Side-chain preferences of a minibinder against 3-dehydroquinate dehydratase

The target, 3-dehydroquinate dehydratase from Corynebacterium glutamicum: MPGKILLLNGPNLNMLGKREPDIYGHDTLEDVVALATAEAAKHGLEVEALQSNHEGELIDALHNARGTHIGCVINPGGLTHTSVALLDAVKASELPTVEVHISNPHAREEFRHHSYISLAAVSVIAGAGIQGYRFAVDILANLKK

The starting design, a 75-residue minibinder: SEHEAMIELVLNILITAVEDLLAEKGQDIGDTDVDIRIDEDDDYVTFTARFYDKDGDFHKIVIINNKNKYFFKGN

The site centered on the target strand from Ser123 to Ala126, which paired with the binder's third strand through backbone hydrogen bonds. The binder's first helix lay against the target helix bearing Arg134, Phe135 and Ile139, while its second strand met target Arg108 and Arg112. Below, residues numbered up to 75 are the binder's, and higher numbers are the target's. All structures and outcomes are computed predictions, with no affinity measurements behind them.

Each round mutated the running best, initially the starting design. Round 1 combined Thr46Gln, Ile63Val, Ile64Glu and Lys69Val. Thr46 had touched target Arg108, Ile63 had rested on Ile125, Ile64 on Arg108, Phe111 and Arg112, and Lys69 on the loop from Ala120 to Val122. Following these mutations, predicted binding was far worse, and the binder could not be placed reliably. A charge beside Phe111 and a shorter side chain against Ile125 may have undermined the strand pairing.

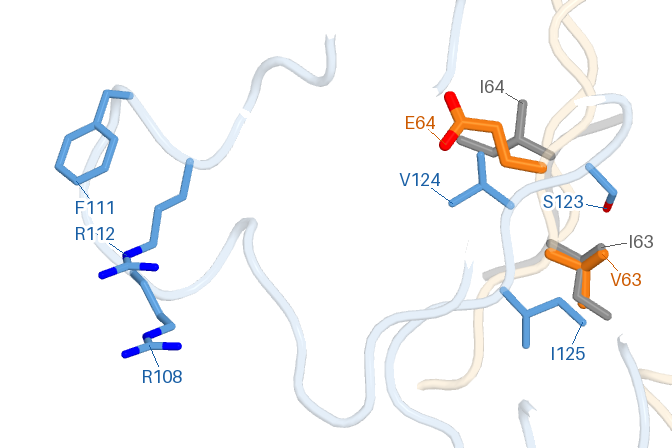
Ile64Glu and Ile63Val near target Phe111 and Ile125, with old side chains gray, new ones orange and target residues blue. Only one of the repeated predictions is pictured each time, with dashes for its possible hydrogen bonds; a bond that most other predictions lack is treated as absent in the text.

Round 2 made Lys60Gln in the third strand, where the lysine had formed a backbone hydrogen bond to target Asn104. With glutamine installed, the design was predicted to be a roughly equivalent binder. It kept that bond and added one to the backbone of Ala107, suggesting that the positive charge was dispensable.

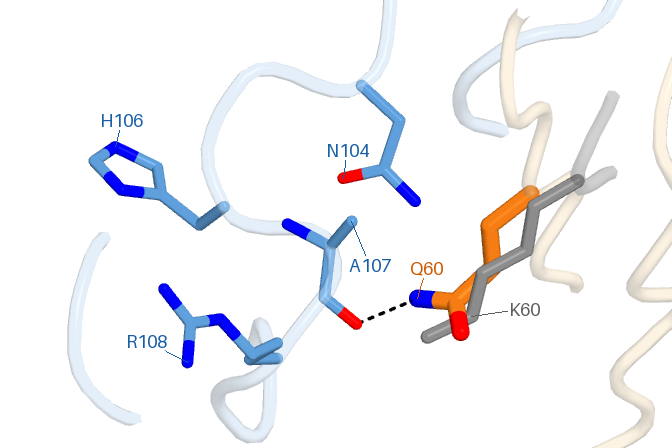
Lys60Gln near target Asn104 and Ala107.

Round 3 tried Lys60Trp, Ile61Leu and Lys69Trp, whose original residues met target Asn104, the Gly127–Ala128 loop and the Ala120 loop, respectively. The computed verdict was reduced binding. Trp60 and Leu61 kept the old contacts, but Trp69 moved to Ile139 and Leu143 and the binder shifted. The large ring may have favored that hydrophobic patch at the expense of the original fit.

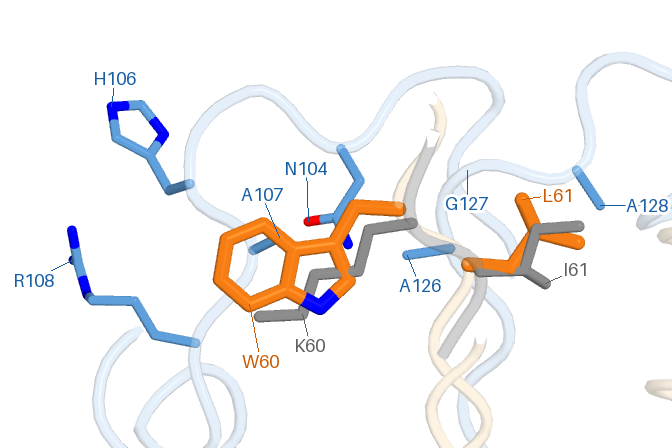
Lys60Trp and Ile61Leu near target Asn104, Ala107, Gly127 and Ala128.

Round 4 made Ile13Val in the first helix, where isoleucine lay against target Phe135 and Ile139. The variant's predicted affinity was lower than that of the running best. Valine touched only Phe135, so losing one carbon probably left the hydrophobic seam between the helices less well filled.

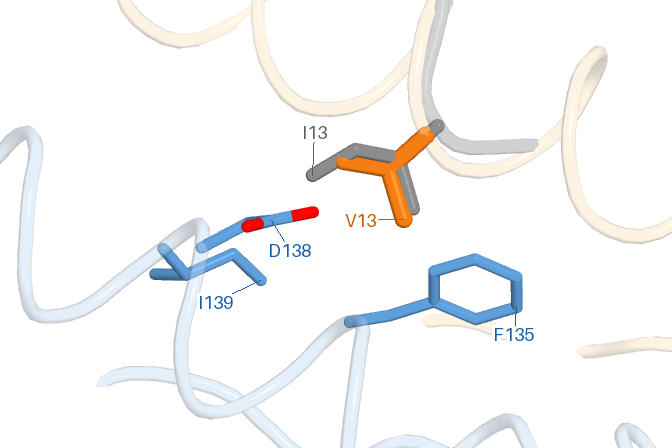
Ile13Val near target Phe135, Asp138 and Ile139.

Round 5 tested Thr46Gln alone, replacing the second-strand threonine beside target Arg108. When it was modeled, the complex was about as stable as before. Glutamine only grazed Glu110, which suggests that the threonine contact mattered little and that this mutation alone did not explain round 1.

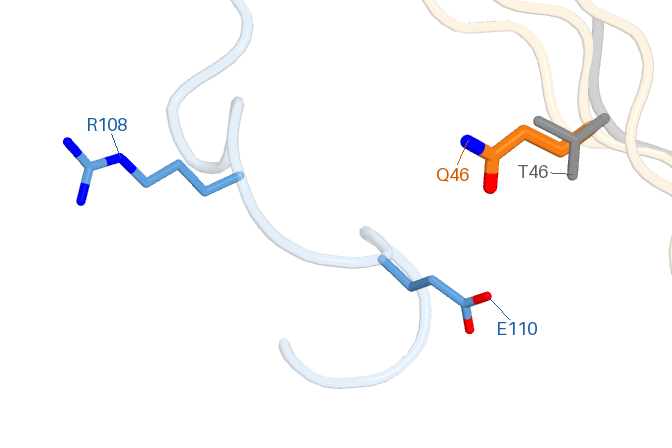
Thr46Gln near target Arg108 and Glu110.

Round 6 combined Glu2Asp, Thr46Trp, Asn66Met and Lys69Phe. Glu2 had brushed target Lys144, Thr46 had met Arg108, Asn66 had paired backbones with Val122, and Lys69 had lain on the Ala120 loop. Carrying these mutations, the modeled complex appeared less stable. The binder shifted, with Trp46 against Arg108 and Arg112, Met66 against Ile139 and Leu143, and Asp2 and Phe69 lacking lasting partners. Losing the Val122 backbone bond plausibly contributed.

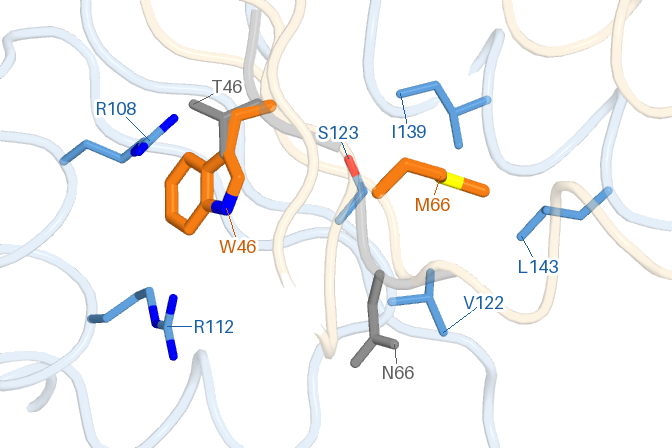
Asn66Met and Thr46Trp near target Arg108, Val122 and Ile139, with the old binder laid onto the new pose.

Round 7 introduced Thr16Leu, Thr46Asn, Ile63Trp and Asn75Gln. The first three positions had touched target Phe135, Arg108 and Ile125, respectively, while Asn75 had no regular partner. Following these mutations, the target was expected to be bound far more weakly. Trp63 reached beyond Ile125 to Phe135 and Ile139, Leu16 made no lasting contact, and Ile13 lost Ile139. The indole may have wedged the helices apart.

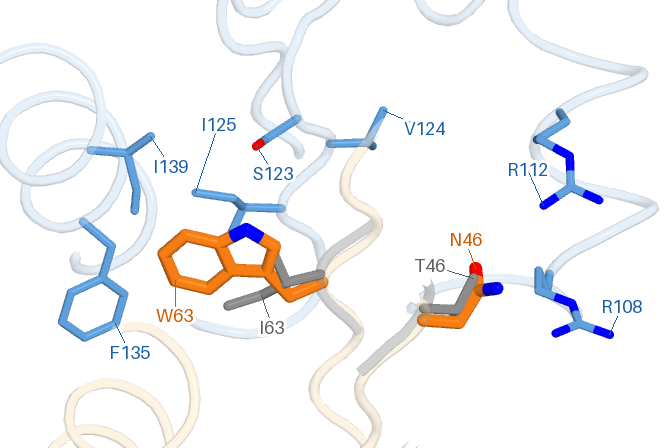
Ile63Trp and Thr46Asn near target Arg108, Ile125, Phe135 and Ile139.

Round 8 made Asp20Tyr, replacing a helix residue that formed a salt bridge with target Arg134. With tyrosine installed, the design was predicted to bind about equally well. It lay against Gln131 and hydrogen-bonded to it, perhaps offsetting the lost charge pair.

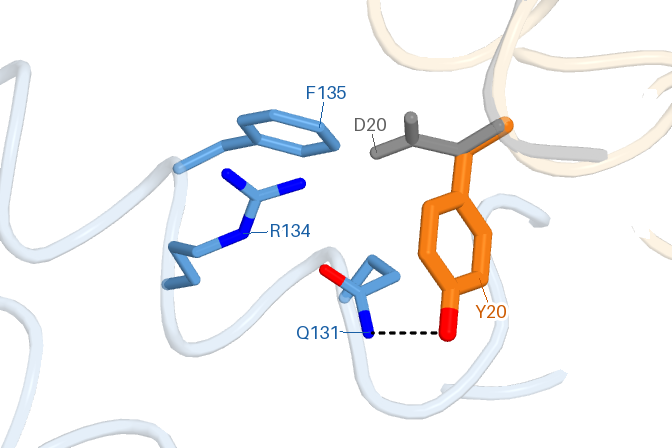
Asp20Tyr near target Gln131 and Arg134.

Round 9 made Val62Trp, where valine had paired backbones with target Ala126. The computed verdict was essentially unchanged binding. Tryptophan kept the pairing, hydrogen-bonded to Asn104 and covered Pro105, His106, Val124 and Ala126. However, binder Asp41 and Tyr44 lost Arg112, so gains and losses may have canceled.

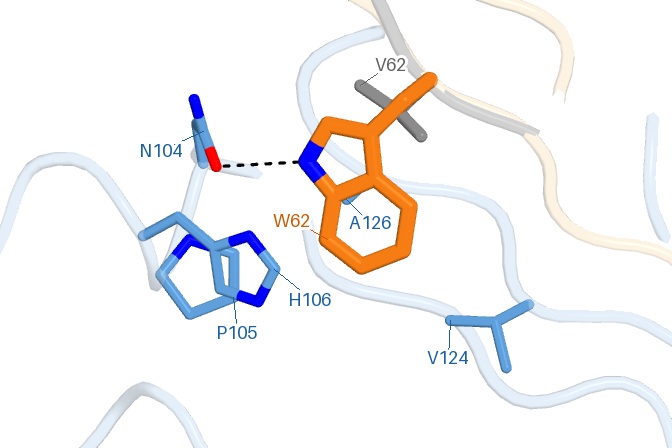
Val62Trp near target Asn104, Pro105, His106 and Ala126.

Round 10 combined Glu2Trp, Asn66Tyr and Asn75Lys. Of the original residues, only Asn66 had a firm contact, with target Val122. This variant's predicted affinity was lower. Tyr66 kept the backbone bond and spread to Arg112, Ser118, Ser123 and Val124, while Lys75 met Lys145 and Trp2 found no partner. Binder Asp41 and Ile64 lost Arg112, possibly because the tyrosine crowded it.

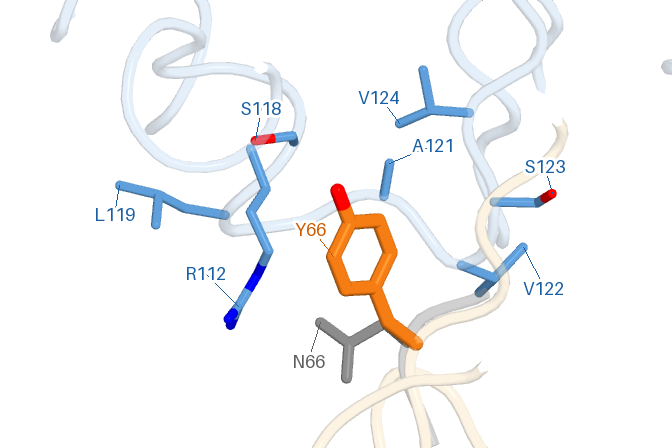
Asn66Tyr near target Arg112, Ser118 and Val122.

Round 11 made Phe71His in the binder's C-terminal loop, where phenylalanine only skimmed target Lys144. When it was modeled, the complex was slightly stabilized, and this became the running best. Histidine made only a glancing contact with Leu143, so the contacts do not explain the small gain.

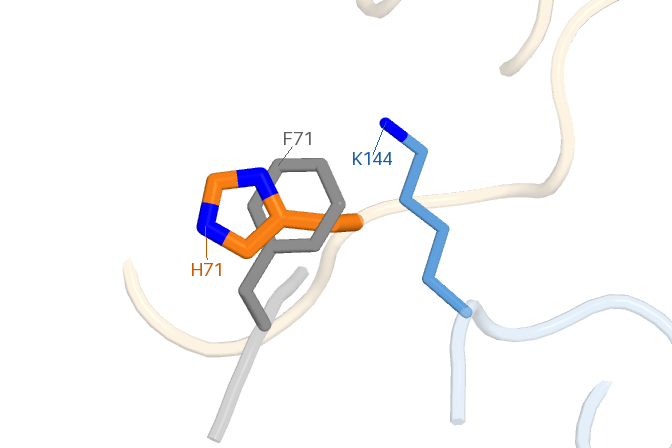
Phe71His near target Lys144.

Round 12 tried Glu2Trp, Ile61Leu, Ile63Tyr and Phe72Ile. Glu2 had no lasting partner, Ile61 had met target Gly127 and Ala128, Ile63 had met Ile125, and Phe72 had brushed Asn142 through Lys144. Carrying these mutations, the modeled complex appeared far less stable than the running best. Tyr63 extended to Phe135, while Thr16 lost Phe135 and Ile13 lost Ile139. As in round 7, a ring at position 63 may have displaced the binder's helix.

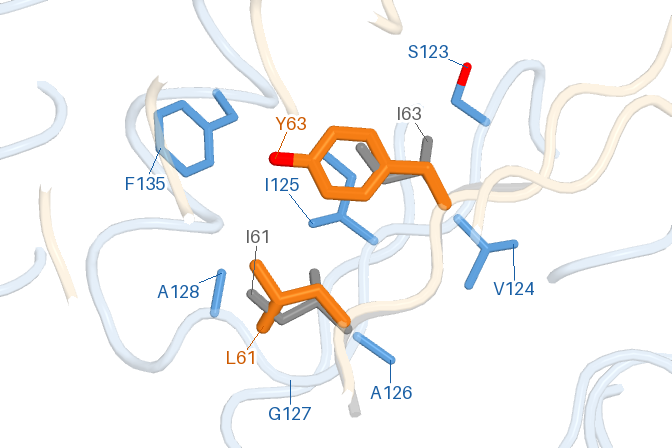
Ile61Leu and Ile63Tyr near target Ile125, Gly127, Ala128 and Phe135.

Round 13 combined Ala17Ser, Asp20Ile, Ile63Leu and His71Ile, at positions touching target Phe135, Arg134, Ile125 and, faintly, Leu143. Following these mutations, predicted binding was worse. Ser17 and Leu63 kept the old partners, Ile20 traded the salt bridge for contact with Gln131, and Ile71 made a backbone hydrogen bond to Lys145. A hydroxyl against Phe135 or altered branching against Ile125 could have loosened the packing.

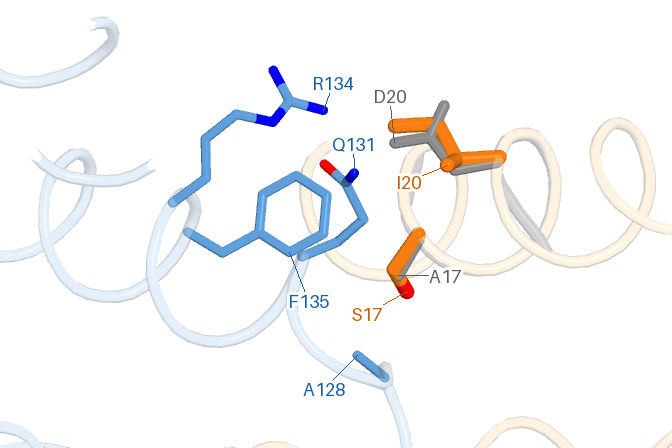
Asp20Ile and Ala17Ser near target Gln131, Arg134 and Phe135.

Round 14 introduced Lys60Thr, Ile61Arg, Ile63Leu and Lys73Leu. Both lysines had made only light contacts, whereas the isoleucines sat against target Gly127, Ala128 and Ile125. The computed verdict was greatly reduced binding, with no dependable placement of the binder. A long, charged arginine may fit poorly against the Gly127 loop, but there were no contacts to confirm this.

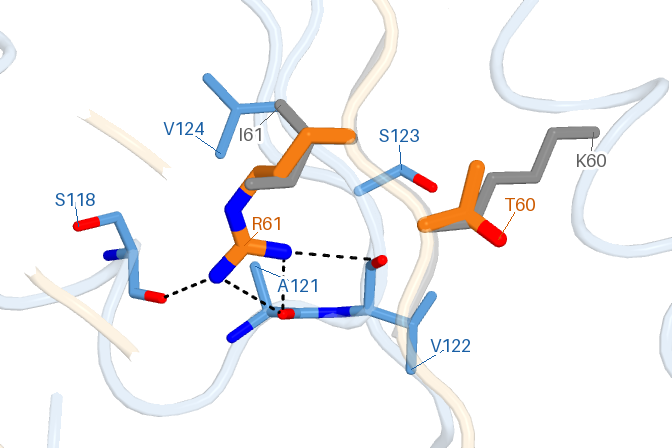
Ile61Arg and Lys60Thr with target Ser118 and Ala121 through Val124, the old binder laid onto the new pose.

Round 15 made Lys69Ile, where lysine had rested on target Ala120 and Val122. The variant's predicted affinity was slightly lower. Isoleucine kept both contacts and added Ala121, so local packing does not explain the dip. Elsewhere, binder Asp41 came near Glu109, a possible source of repulsion.

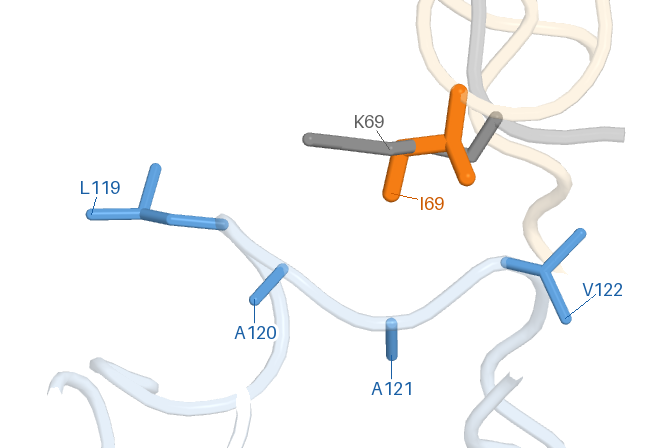
Lys69Ile near target Ala120, Ala121 and Val122.

Round 16 combined Tyr44Val, Val62Trp and Lys69Glu, at positions touching target Arg112, Ala126 and the Ala120 loop. When these were modeled, stability was about the same, although the binder shifted. Trp62 repeated its broad contacts of round 9, perhaps compensating as Val44 lost touch with the target and Glu69 kept only Val122.

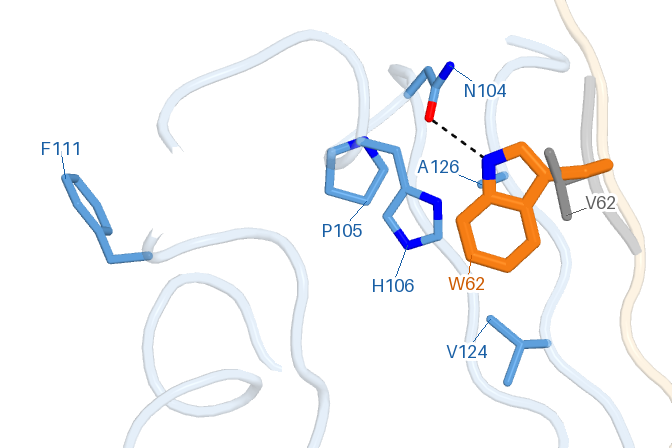
Val62Trp near target Pro105, His106, Phe111 and Val124.

Round 17 placed Leu9Phe, Thr16Glu and Asp20Leu along the first helix. Leu9 had touched target Asn142, Thr16 had touched Phe135, and Asp20 had paired with Arg134. Carrying these mutations, the modeled complex appeared more stable, and all three entered the running best. Phe9 spanned Asp138, Ile139 and Asn142, Glu16 took over the Arg134 salt bridge while still touching Phe135, and Leu20 met Gln131. Wider coverage of the target helix with a charge pair preserved probably helped, though no mutation was isolated.

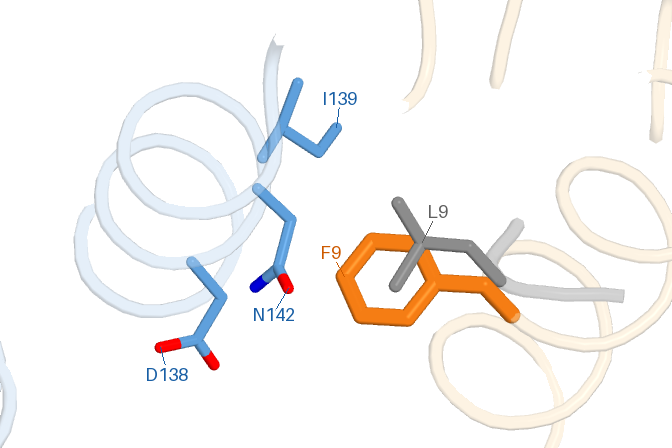
Leu9Phe near target Asp138, Ile139 and Asn142.

Round 18 tried Glu16Asp, Tyr70Ile and His71Phe. Glu16 had engaged target Arg134 and Phe135, Tyr70 had covered Ser123, Ile139 and Leu143, and His71 had paired backbones with Lys144. With these installed, the design was predicted to be an inferior binder. Phe71 kept its pairing, but Asp16 lost the salt bridge and Ile70 reached only Leu143. Both of those side chains may have been too short.

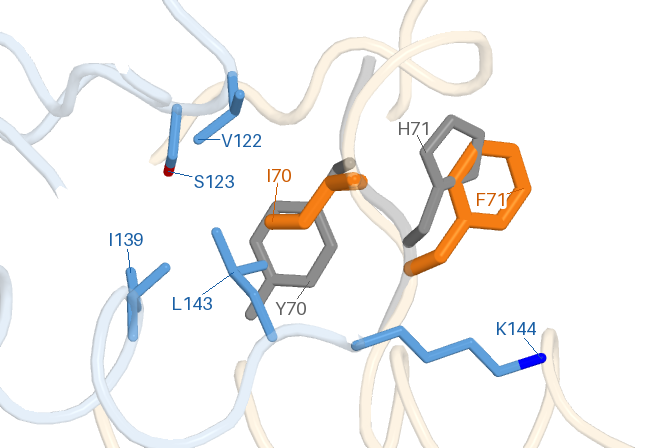
Tyr70Ile and His71Phe near target Ile139, Leu143 and Lys144.

Round 19 combined Leu20Asp, Ile61Val, Tyr70Phe and Phe72Tyr. Leu20 had touched target Gln131, Ile61 the Gly127 loop, Tyr70 the patch around Ile139, and Phe72 had met Asn142. Following these mutations, predicted binding was better, and all four were kept. Asp20 joined Glu16 on Arg134, Phe70 added Val122 to the tyrosine's contacts, Val61 kept Gly127 and Tyr72 kept Asn142. The second salt bridge and broader hydrophobic contact are plausible causes, but their effects cannot be separated.

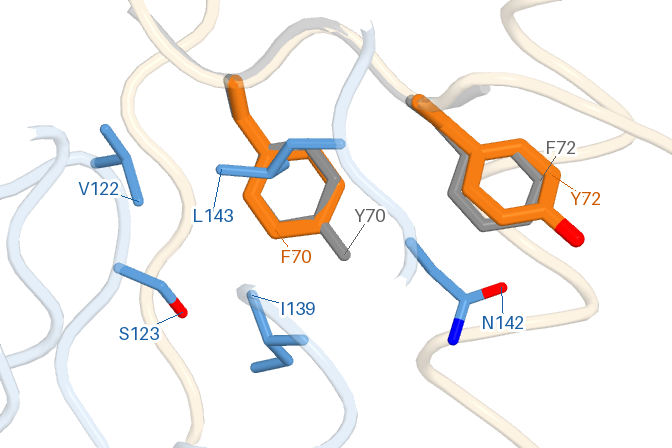
Tyr70Phe and Phe72Tyr near target Val122, Ile139, Asn142 and Leu143.

The round 19 design was the best overall, predicted to bind far better than the start. It carried Leu9Phe, Thr16Glu, Ile61Val, Tyr70Phe, Phe71His and Phe72Tyr.

Its sequence: SEHEAMIEFVLNILIEAVEDLLAEKGQDIGDTDVDIRIDEDDDYVTFTARFYDKDGDFHKVVIINNKNKFHYKGN

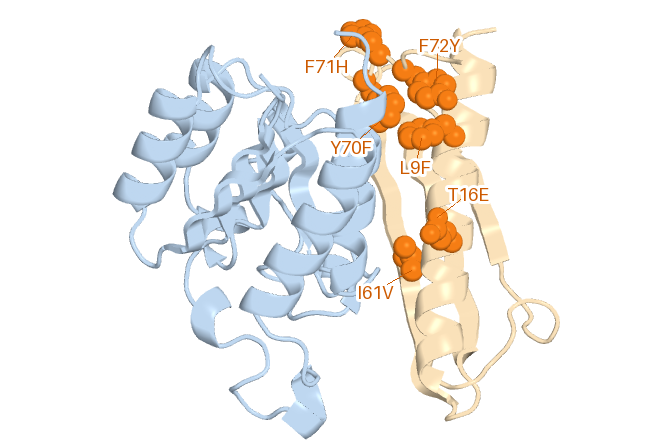
The whole final complex, with the target pale blue, the binder pale orange and side chains that differ from the start as orange spheres.

The predictions favor a binder strand that pairs through positions 62, 64 and 66 with target Ala126, Val124 and Val122, with isoleucine at 63 against Ile125. On the binder helix, they favor Phe9, Ile13 and Ala17 over the surface around target Phe135 and Ile139, with Glu16 and Asp20 facing Arg134. In the C-terminal loop, they favor an aromatic ring at 70 against Ile139 and Leu143 and, slightly, histidine at 71. Of these preferences, only those at 13 and 71 rested on single mutations.

The predictions argue against shortening Ile13, putting bulky residues at 66, or adding charge at 61 or 64. Every design that replaced Ile63 also fared worse, far worse with an aromatic ring there, although the evidence at all four strand positions came from combined mutations. Positions 46, 60 and 62 each tolerated a single substitution, and the tryptophan at 62 showed that more contact did not by itself mean better predicted binding.